# A nanobody against an ArnR1-like winged helix domain

Near the end of the target chain, a helix presents a lysine that can serve a binder in two ways: its hydrocarbon stem offers a surface for packing, and its charged tip attracts acidic side chains. The target is an ArnR1-like winged helix-turn-helix domain-containing protein from a Candidatus Lokiarchaeota archaeon, possibly just one domain of it. The binder is a 113-residue nanobody.

Target: MEKTAHDPSEKDKETLLSFRYLLGEMGIQMLVAIYRGANTKTAIQLLSGVPMSCVIGRLPVLLNLNLVYQTQEEYHVTEKGIQFLKVTDQD

Starting nanobody: DVQLQASGGGSVQAGGSLRLSCVASQNIDSLYLLGWYRQVPGSQRERVALILFDDPEYAGSVEGRFTISRDNAKNSIYLQMNNLKPEDSAVYYCRARGFSPYWGQGTQVTVSS

This is the structural model for those sequences.
Amino acid sequence: MEKTAHDPSEKDKETLLSFRYLLGEMGIQMLVAIYRGANTKTAIQLLSGVPMSCVIGRLPVLLNLNLVYQTQEEYHVTEKGIQFLKVTDQD
Amino acid sequence: DVQLQASGGGSVQAGGSLRLSCVASQNIDSLYLLGWYRQVPGSQRERVALILFDDPEYAGSVEGRFTISRDNAKNSIYLQMNNLKPEDSAVYYCRARGFSPYWGQGTQVTVSS
Repeated sequence: MEKTAHDPSEKDKETLLSFRYLLGEMGIQMLVAIYRGANTKTAIQLLSGVPMSCVIGRLPVLLNLNLVYQTQEEYHVTEKGIQFLKVTDQD
Repeated sequence: DVQLQASGGGSVQAGGSLRLSCVASQNIDSLYLLGWYRQVPGSQRERVALILFDDPEYAGSVEGRFTISRDNAKNSIYLQMNNLKPEDSAVYYCRARGFSPYWGQGTQVTVSS
């Protein structure tokens, strides 16, 4: 059976939305900033308004949940991160 | 608090078009998720369209017929509705989300056969 869907199922969407409890408001603000093009810790701080100590602390969570990936010194949102932001409409 | 004012509803014949507008009281540049929802009496409000900054997504029933857009300079969200069908009749609501969600007042769309 070929892979047929790129979008998560309804159950997968519930699981994905549950990440909001791990991220909190600041984690979501950071993810939005990265989506908007903030690709360094300093840029994330400036665009998100999140204090640098929280940026440093929450970046590992974003990476471990595969909502963000890092190439060299730059952070980028994954497709999963984009889908997470879209499913927040259900919150 | 962001206040949203929806307008542009009305009565049209099937196959017609309408454009809904939603004007925000404040700058919308940082509101990451904007959307349009609709509700028929006795049913739950359903999602019609979302836009993540500039990346739109549609309910299957409206894809290819409806277009969501945003104009940050006018603090406005739009829904262009083409090829309208009687089942599109509903009260339409705009929504904007940063950390907190904000809802507009509804605007009635009525599509007759």

Numbering runs sequentially along each chain, without an antibody scheme. All structures and binding outcomes here are a model's plausible guesses, and none has been measured.

That lysine is the target's Lys86. It sits among the acidic Asp89 and Asp91 and the hydrophobic Leu85, while another helical stretch contributes Glu25, Ile28, Gln29, Val32, Tyr35 and Arg36. Each design below adds mutations to the running best, which is initially the starting nanobody.

## D55L and F99H

Against the target, the form with D55L and F99H is predicted to perform worse than the running best. In CDR2, Asp55 forms a salt bridge with the target's Lys86, whereas uncharged leucine only grazes Tyr35. In CDR3, Phe99 rests on the target's Glu25, but histidine hardly reaches Glu25 or Gln29.

The binder's Tyr32 also loses its hold on Ile28, Leu85 and Thr88, and new contacts elsewhere apparently do not compensate. Either mutation could be responsible, and neither is kept.

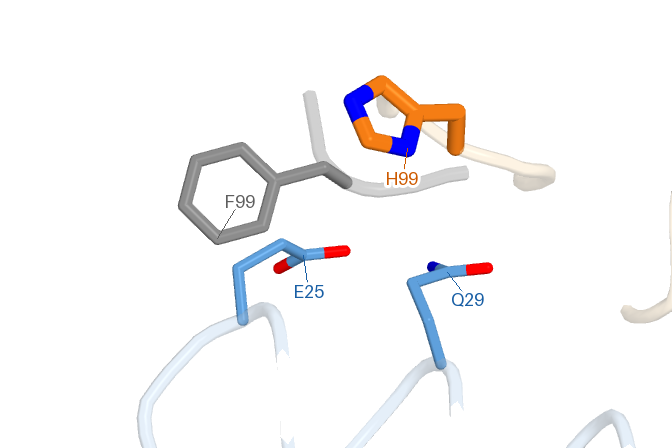
F99H near Glu25 and Gln29, with the old side chain in gray, the new one in orange and target residues in blue. Each close-up shows one of several predicted models, with close polar atoms joined by dashes; the description keeps to bonds found in a majority of the models.

## F53Y

Checked in silico, F53Y looks like a wash. Phe53 in CDR2 lies against the target's Val32, Tyr35 and Arg36. Tyrosine keeps the last two, gives up Val32 and adds a hydrogen bond to Arg36, while the binder's Arg95 gains a salt bridge with Asp89. The polar gains may simply balance the lost packing. Phe53 stays.

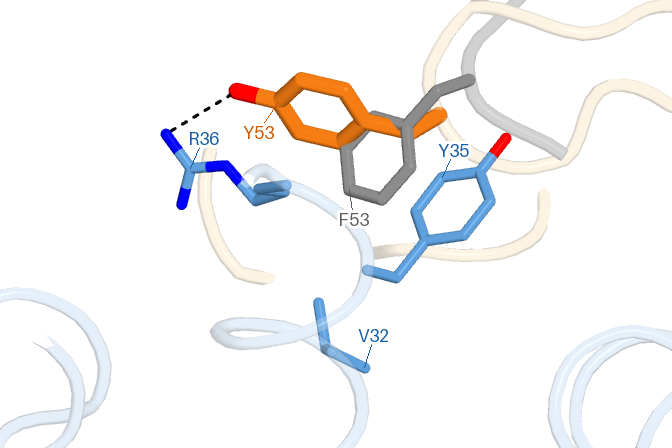
F53Y beside the target's Val32, Tyr35 and Arg36.

## L52Q

What L52Q does, in the prediction, is sharply reduce binding. Leu52 in CDR2 nestles against the target's Tyr35, Leu85 and Lys86. With glutamine there, the model cannot place the nanobody reliably. A polar amide is probably a poor partner for this largely hydrocarbon surface, and the leucine is retained.

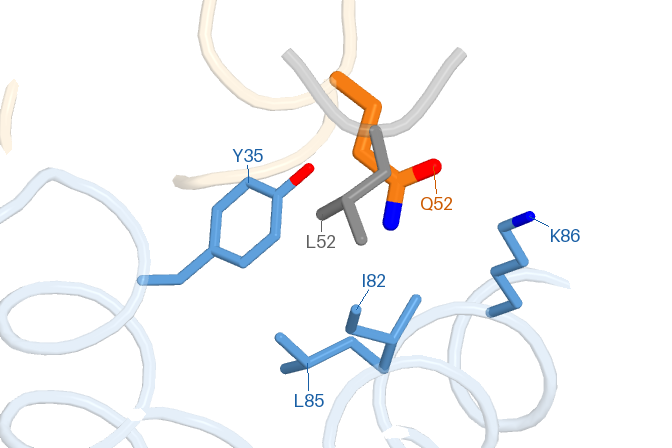
L52Q among the target's Tyr35, Ile82, Leu85 and Lys86.

## Y32F and D55N

Once Y32F and D55N are introduced, the nanobody is expected to bind much more weakly. Tyr32 in CDR1 packs its ring against the target's Ile28, Val32 and Leu85 and hydrogen-bonds to Thr88. Phenylalanine lacks the hydroxyl, and asparagine lacks the charge that pairs Asp55 with Lys86. No trustworthy complex emerges, so the two losses cannot be weighed separately. Both mutations are dropped.

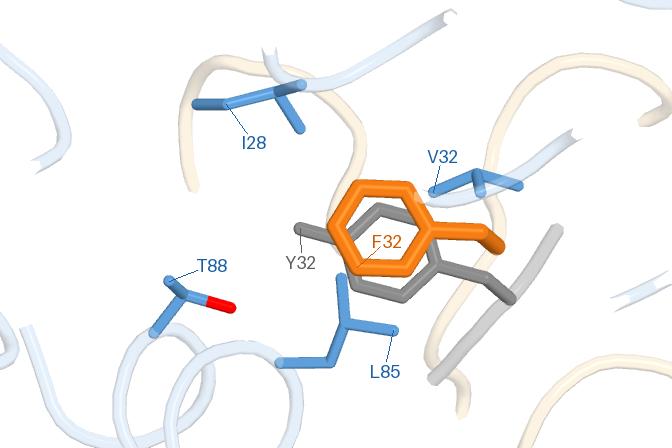
Y32F with the target's Ile28, Val32, Leu85 and Thr88.

## L33I and L52R

The binder carrying L33I and L52R falls far short of the running best in predicted binding. Leu33 in CDR1 leans on the target's Lys86 and Asp89, and isoleucine moves the side chain's branch closer to the backbone. Arginine at 52 would bring a positive charge to the hydrophobic patch beside Lys86. That seems the likelier problem, but the binding mode is uncertain and the changes come together. Both leucines remain.

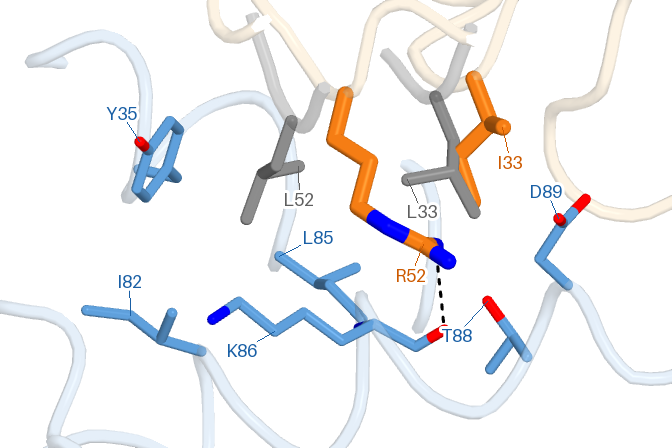
L33I and L52R near the target's Tyr35, Leu85, Lys86 and Asp89.

## L50I and F99T

Against the target, the form with L50I and F99T is predicted to do better than the running best. Leu50 in CDR2 touches only the target's Asp89, while isoleucine reaches Lys86 as well. Threonine at 99 gives up phenylalanine's packing on Glu25 and only brushes that residue and Gln29.

Meanwhile, the binder's Arg97 gains a salt bridge with Glu25, perhaps because the smaller neighbor leaves it room. Either mutation could explain the improvement, and both carry forward.

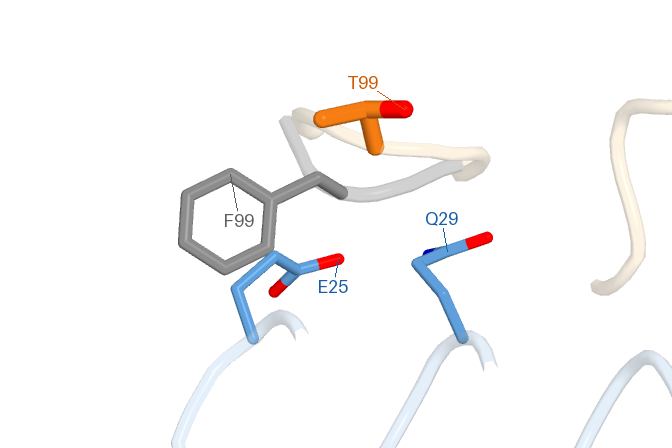
F99T beside the target's Glu25 and Gln29.

## Y32W and G98D

In silico, Y32W with G98D looks like a major downgrade. Tryptophan puts a larger ring where Tyr32 fits against the target's Ile28, Val32 and Leu85, and it has no hydroxyl to offer Thr88. Gly98 in CDR3 hydrogen-bonds to the target's Gln29 through its backbone, a close approach that aspartate might obstruct. The model finds no convincing arrangement, and the pair is discarded.

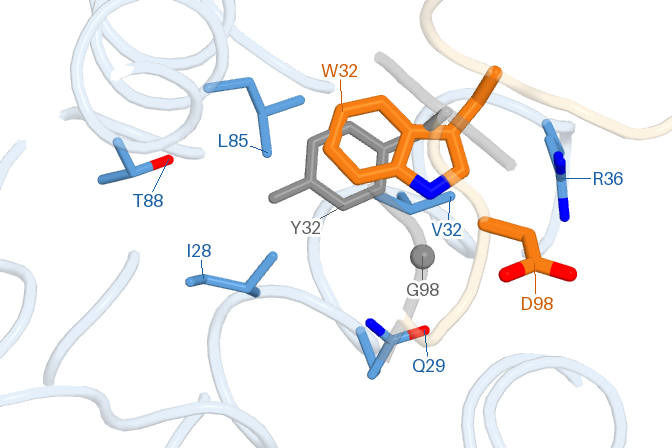
Y32W and G98D near the target's Ile28, Gln29, Val32, Leu85 and Thr88.

## F53L

The predicted effect of F53L is a steep drop in binding. Leucine still contacts the target's Tyr35 and Arg36 but misses Val32. Two salt bridges also vanish, from the binder's Asp55 to Lys86 and from its Arg97 to Glu25.

Tyrosine also missed Val32 and came out about even, so that contact alone is an unlikely explanation. A broad aromatic ring may be what steadies the nanobody here. Phe53 stays.

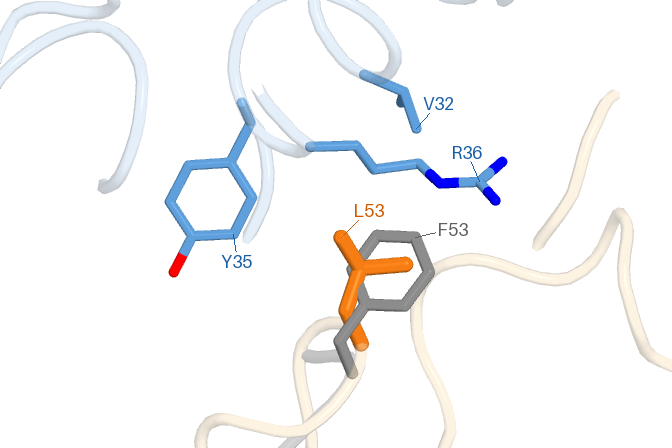
F53L against the target's Val32, Tyr35 and Arg36.

## P101V

Once P101V is introduced, the nanobody becomes a tighter binder in the model. Neither proline nor valine at this CDR3 position makes lasting contact with the target, so the contacts do not explain the gain. Removing proline's backbone constraint might let the loop settle more comfortably. Val101 joins the running best.

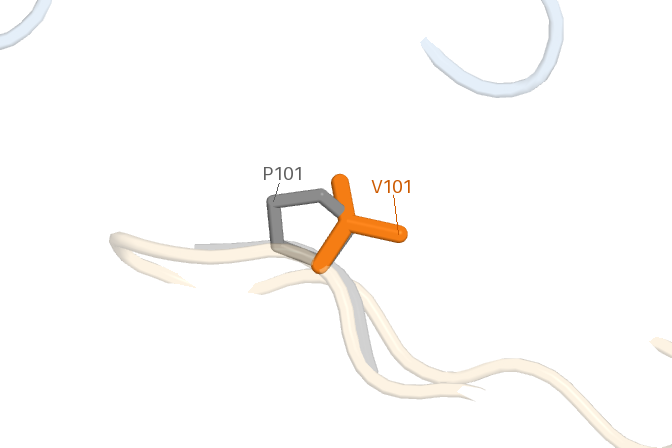
P101V, with no target residue close enough to be drawn.

## Y32R and T99L

With Y32R and T99L, the binder is predicted to underperform the running best by a wide margin. Arginine replaces Tyr32's ring with a flexible, charged chain facing the target's hydrophobic Ile28, Val32 and Leu85. Leucine adds bulk at Thr99, which in the running best now rests on Glu25. The variant has no dependable docked structure, so the mismatch at 32 is only a suspect. Neither mutation is kept.

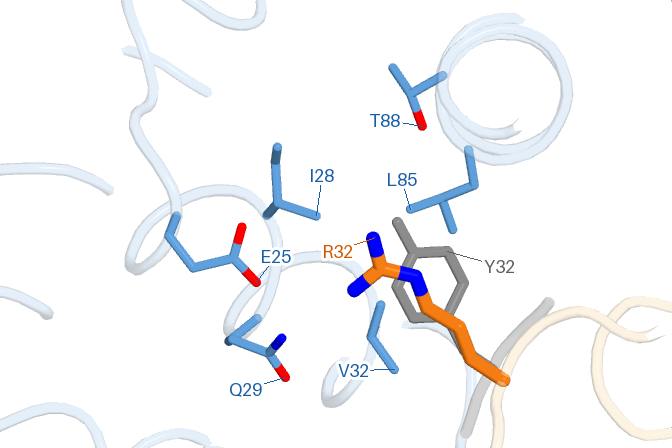
Y32R near the target's Ile28, Val32, Leu85 and Thr88.

## L52F and R97T

Against the target, the form with L52F and R97T is expected to perform worse than the running best. Phenylalanine keeps Leu52's partners and adds the target's Ile82. In CDR3, however, threonine loses Arg97's salt bridges to Glu25 and Asp91 and its packing on Thr88, and only skims Arg20.

The nanobody shifts. Its Tyr32 trades Ile28 and Thr88 for hydrogen bonds to Arg20 and the Leu85 backbone, and its Leu33 leaves Asp89. The extra packing at 52 may not repay the lost charge pairs, or the larger ring may itself drive the shift. Both mutations are set aside.

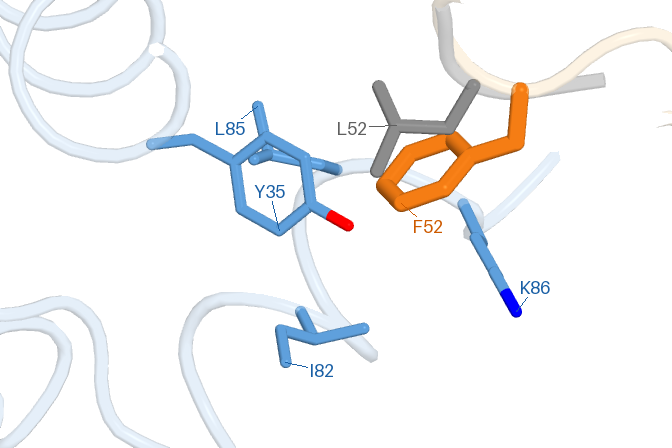
L52F among the target's Tyr35, Ile82, Leu85 and Lys86.

## L52M and G98S

Checked in silico, L52M with G98S looks like a large step down. Methionine preserves leucine's contacts with the target's Tyr35, Leu85 and Lys86, but serine loses Gly98's backbone hydrogen bond to Gln29.

Again the nanobody moves. Its Tyr32 releases Thr88, and both Leu33 and the framework residue Tyr37 lose contacts with Asp89. Its Arg95 gains a salt bridge to Asp89, but Arg97 ends up near the like-charged Arg20. The local changes point toward serine without isolating it, and the running best stands.

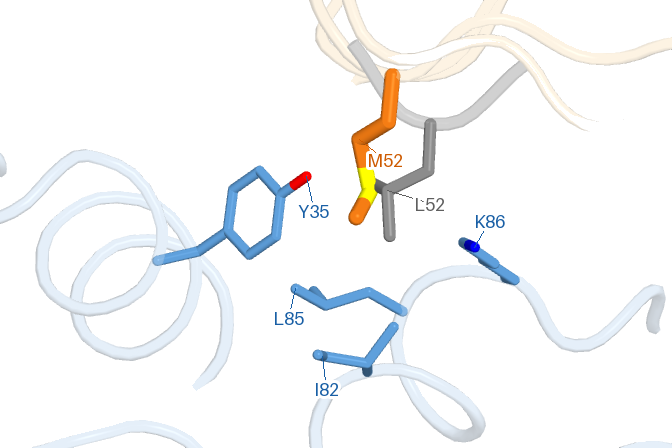
L52M with the target's Tyr35, Ile82, Leu85 and Lys86.

## L33P and R97M

What L33P and R97M do together is greatly reduce predicted binding. Proline constrains the CDR1 backbone and removes the leucine that meets the target's Lys86 and Asp89. Methionine has much of arginine's length but cannot form salt bridges with Glu25 and Asp91. Either could account for the model's failure to settle on a complex, and both are dropped.

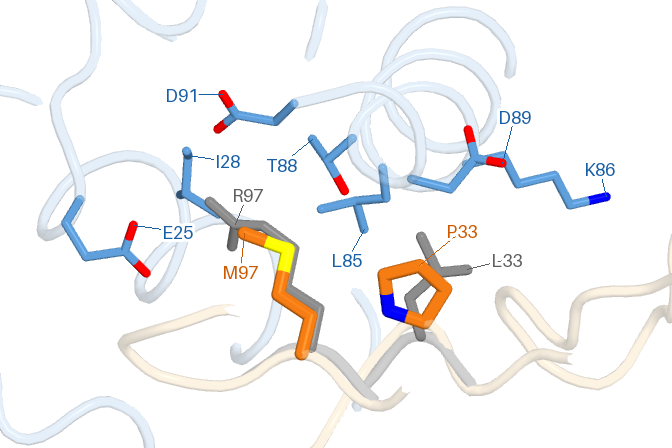
R97M and L33P, laid onto the earlier design's pose, near the target's Glu25, Lys86, Asp89 and Asp91.

## F53W and E57D

Once F53W and E57D are introduced, the nanobody is modelled as a weaker binder. Tryptophan keeps Phe53's contacts with the target's Val32, Tyr35 and Arg36. In CDR2, shortening Glu57 to aspartate breaks its salt bridge with Lys86 and leaves a negative charge near the target's Asp7. That repulsion is a plausible cause, although tryptophan's bulk may also matter. Neither mutation carries forward.

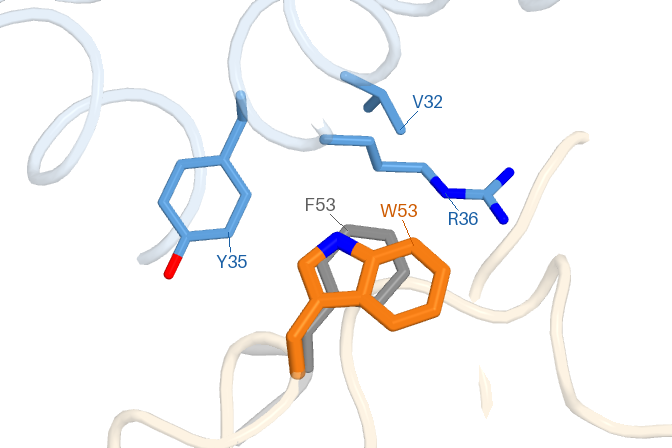
F53W against the target's Val32, Tyr35 and Arg36.

## E57T and S100G

The binder carrying E57T and S100G outperforms the running best in predicted binding. Threonine replaces Glu57's salt bridge to the target's Lys86 with a hydrogen bond, so it still engages the lysine without placing a charge near Asp7.

Neither serine nor glycine at 100 has a steady target contact, though glycine could change how CDR3 bends, and the binder's Arg97 stops packing on Thr88. The contacts do not show which mutation helps. Both are kept.

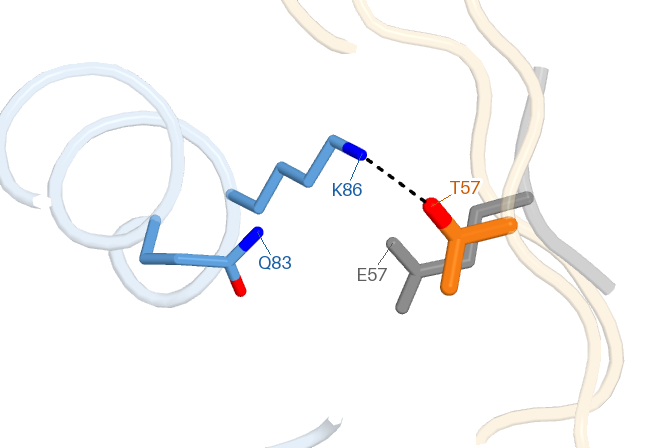
E57T near the target's Gln83 and Lys86.

## Y32V and I50Y

Against the target, the form with Y32V and I50Y is predicted to perform far worse than the running best. Valine is hydrophobic but lacks Tyr32's reach across the target's Ile28, Val32 and Leu85, and it cannot hydrogen-bond to Thr88. Tyrosine at 50 may crowd the space beside Lys86 and Asp89 where isoleucine fits. No reliable structure is available to test either idea, and the pair is discarded.

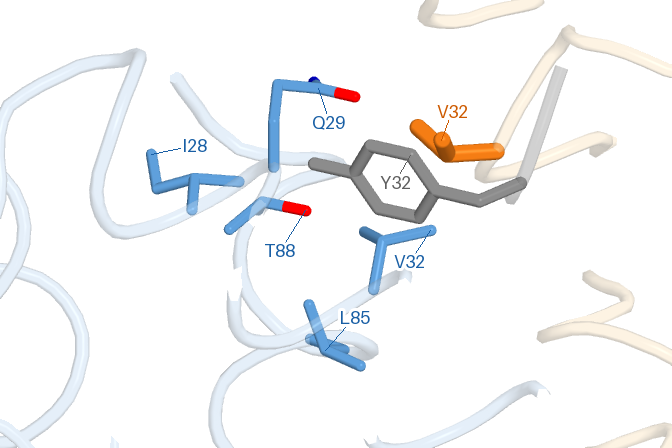
Y32V, laid onto the earlier design's pose, near the target's Ile28, Val32, Leu85 and Thr88.

## G98I

In silico, G98I looks like a severe downgrade. Gly98's backbone hydrogen bond to the target's Gln29 disappears, and isoleucine makes only glancing contact with Glu25 and Gln29. The binder's Thr99 also loses its current packing on Gln29, and Ile50 leaves Asp89, although Arg97 gains contacts with Thr88.

This single mutation echoes the paired designs with aspartate and serine. The loop probably needs glycine's small size or backbone freedom to approach Gln29, and Gly98 stays.

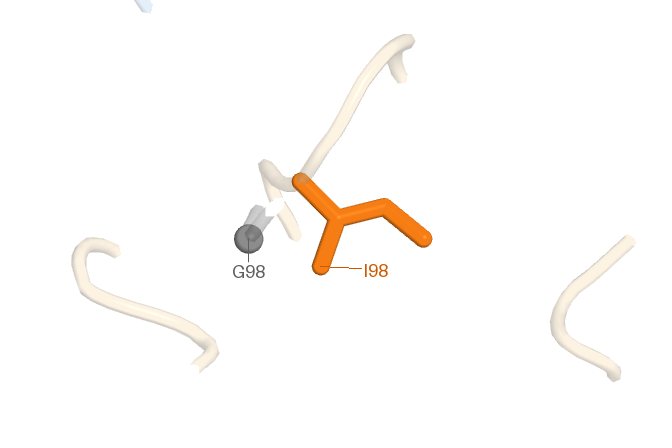
G98I, with no target residue close enough to be drawn.

## What this target wants from a binder

The best design overall carries L50I, E57T, F99T, S100G and P101V. It is predicted to bind far better than the starting nanobody, with a confidently modelled interface.

Final nanobody: DVQLQASGGGSVQAGGSLRLSCVASQNIDSLYLLGWYRQVPGSQRERVAIILFDDPTYAGSVEGRFTISRDNAKNSIYLQMNNLKPEDSAVYYCRARGTGVYWGQGTQVTVSS

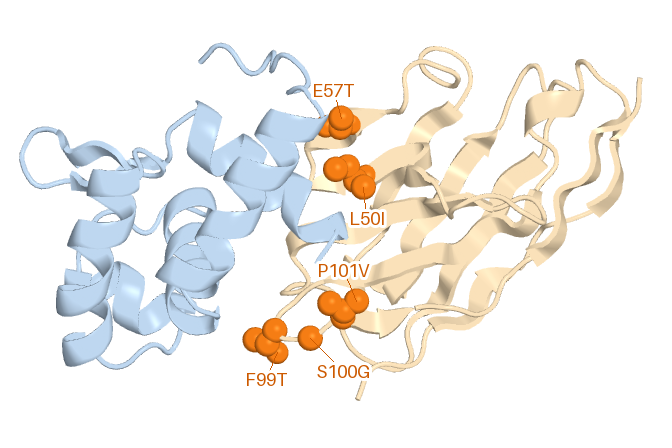
The final complex, with the target in pale blue, the binder in pale orange and side chains that differ from the start as orange spheres.

The predictions favor a hydrophobic center built from the binder's Tyr32, Leu52 and Phe53. Tyr32 covers the target's Ile28, Val32 and Leu85 and hydrogen-bonds to Thr88. Every design replacing it does much worse, though each also carries a second mutation. Position 52 appears to need a nonpolar side chain, with leucine the best supported, and position 53 an aromatic ring, either phenylalanine or tyrosine.

Around the target's Lys86, the favored arrangement combines packing from Leu33 and Ile50, a salt bridge from Asp55 and a hydrogen bond from Thr57. The target's acidic residues are met by arginines: the binder's Arg47 and Arg95 engage Asp89, helped by Tyr37, and Arg97 bridges Glu25 and Asp91. In CDR3, the predictions favor glycine at 98 for its approach to Gln29, followed by Thr99, Gly100 and Val101. Only the valine's benefit is shown by a mutation made alone.

The clearest things to avoid, by these predictions, are a polar side chain at 52, loss of the ring at 53 and added bulk at 98. The paired mutations also caution against replacing Tyr32 or removing the charges at 55 and 97.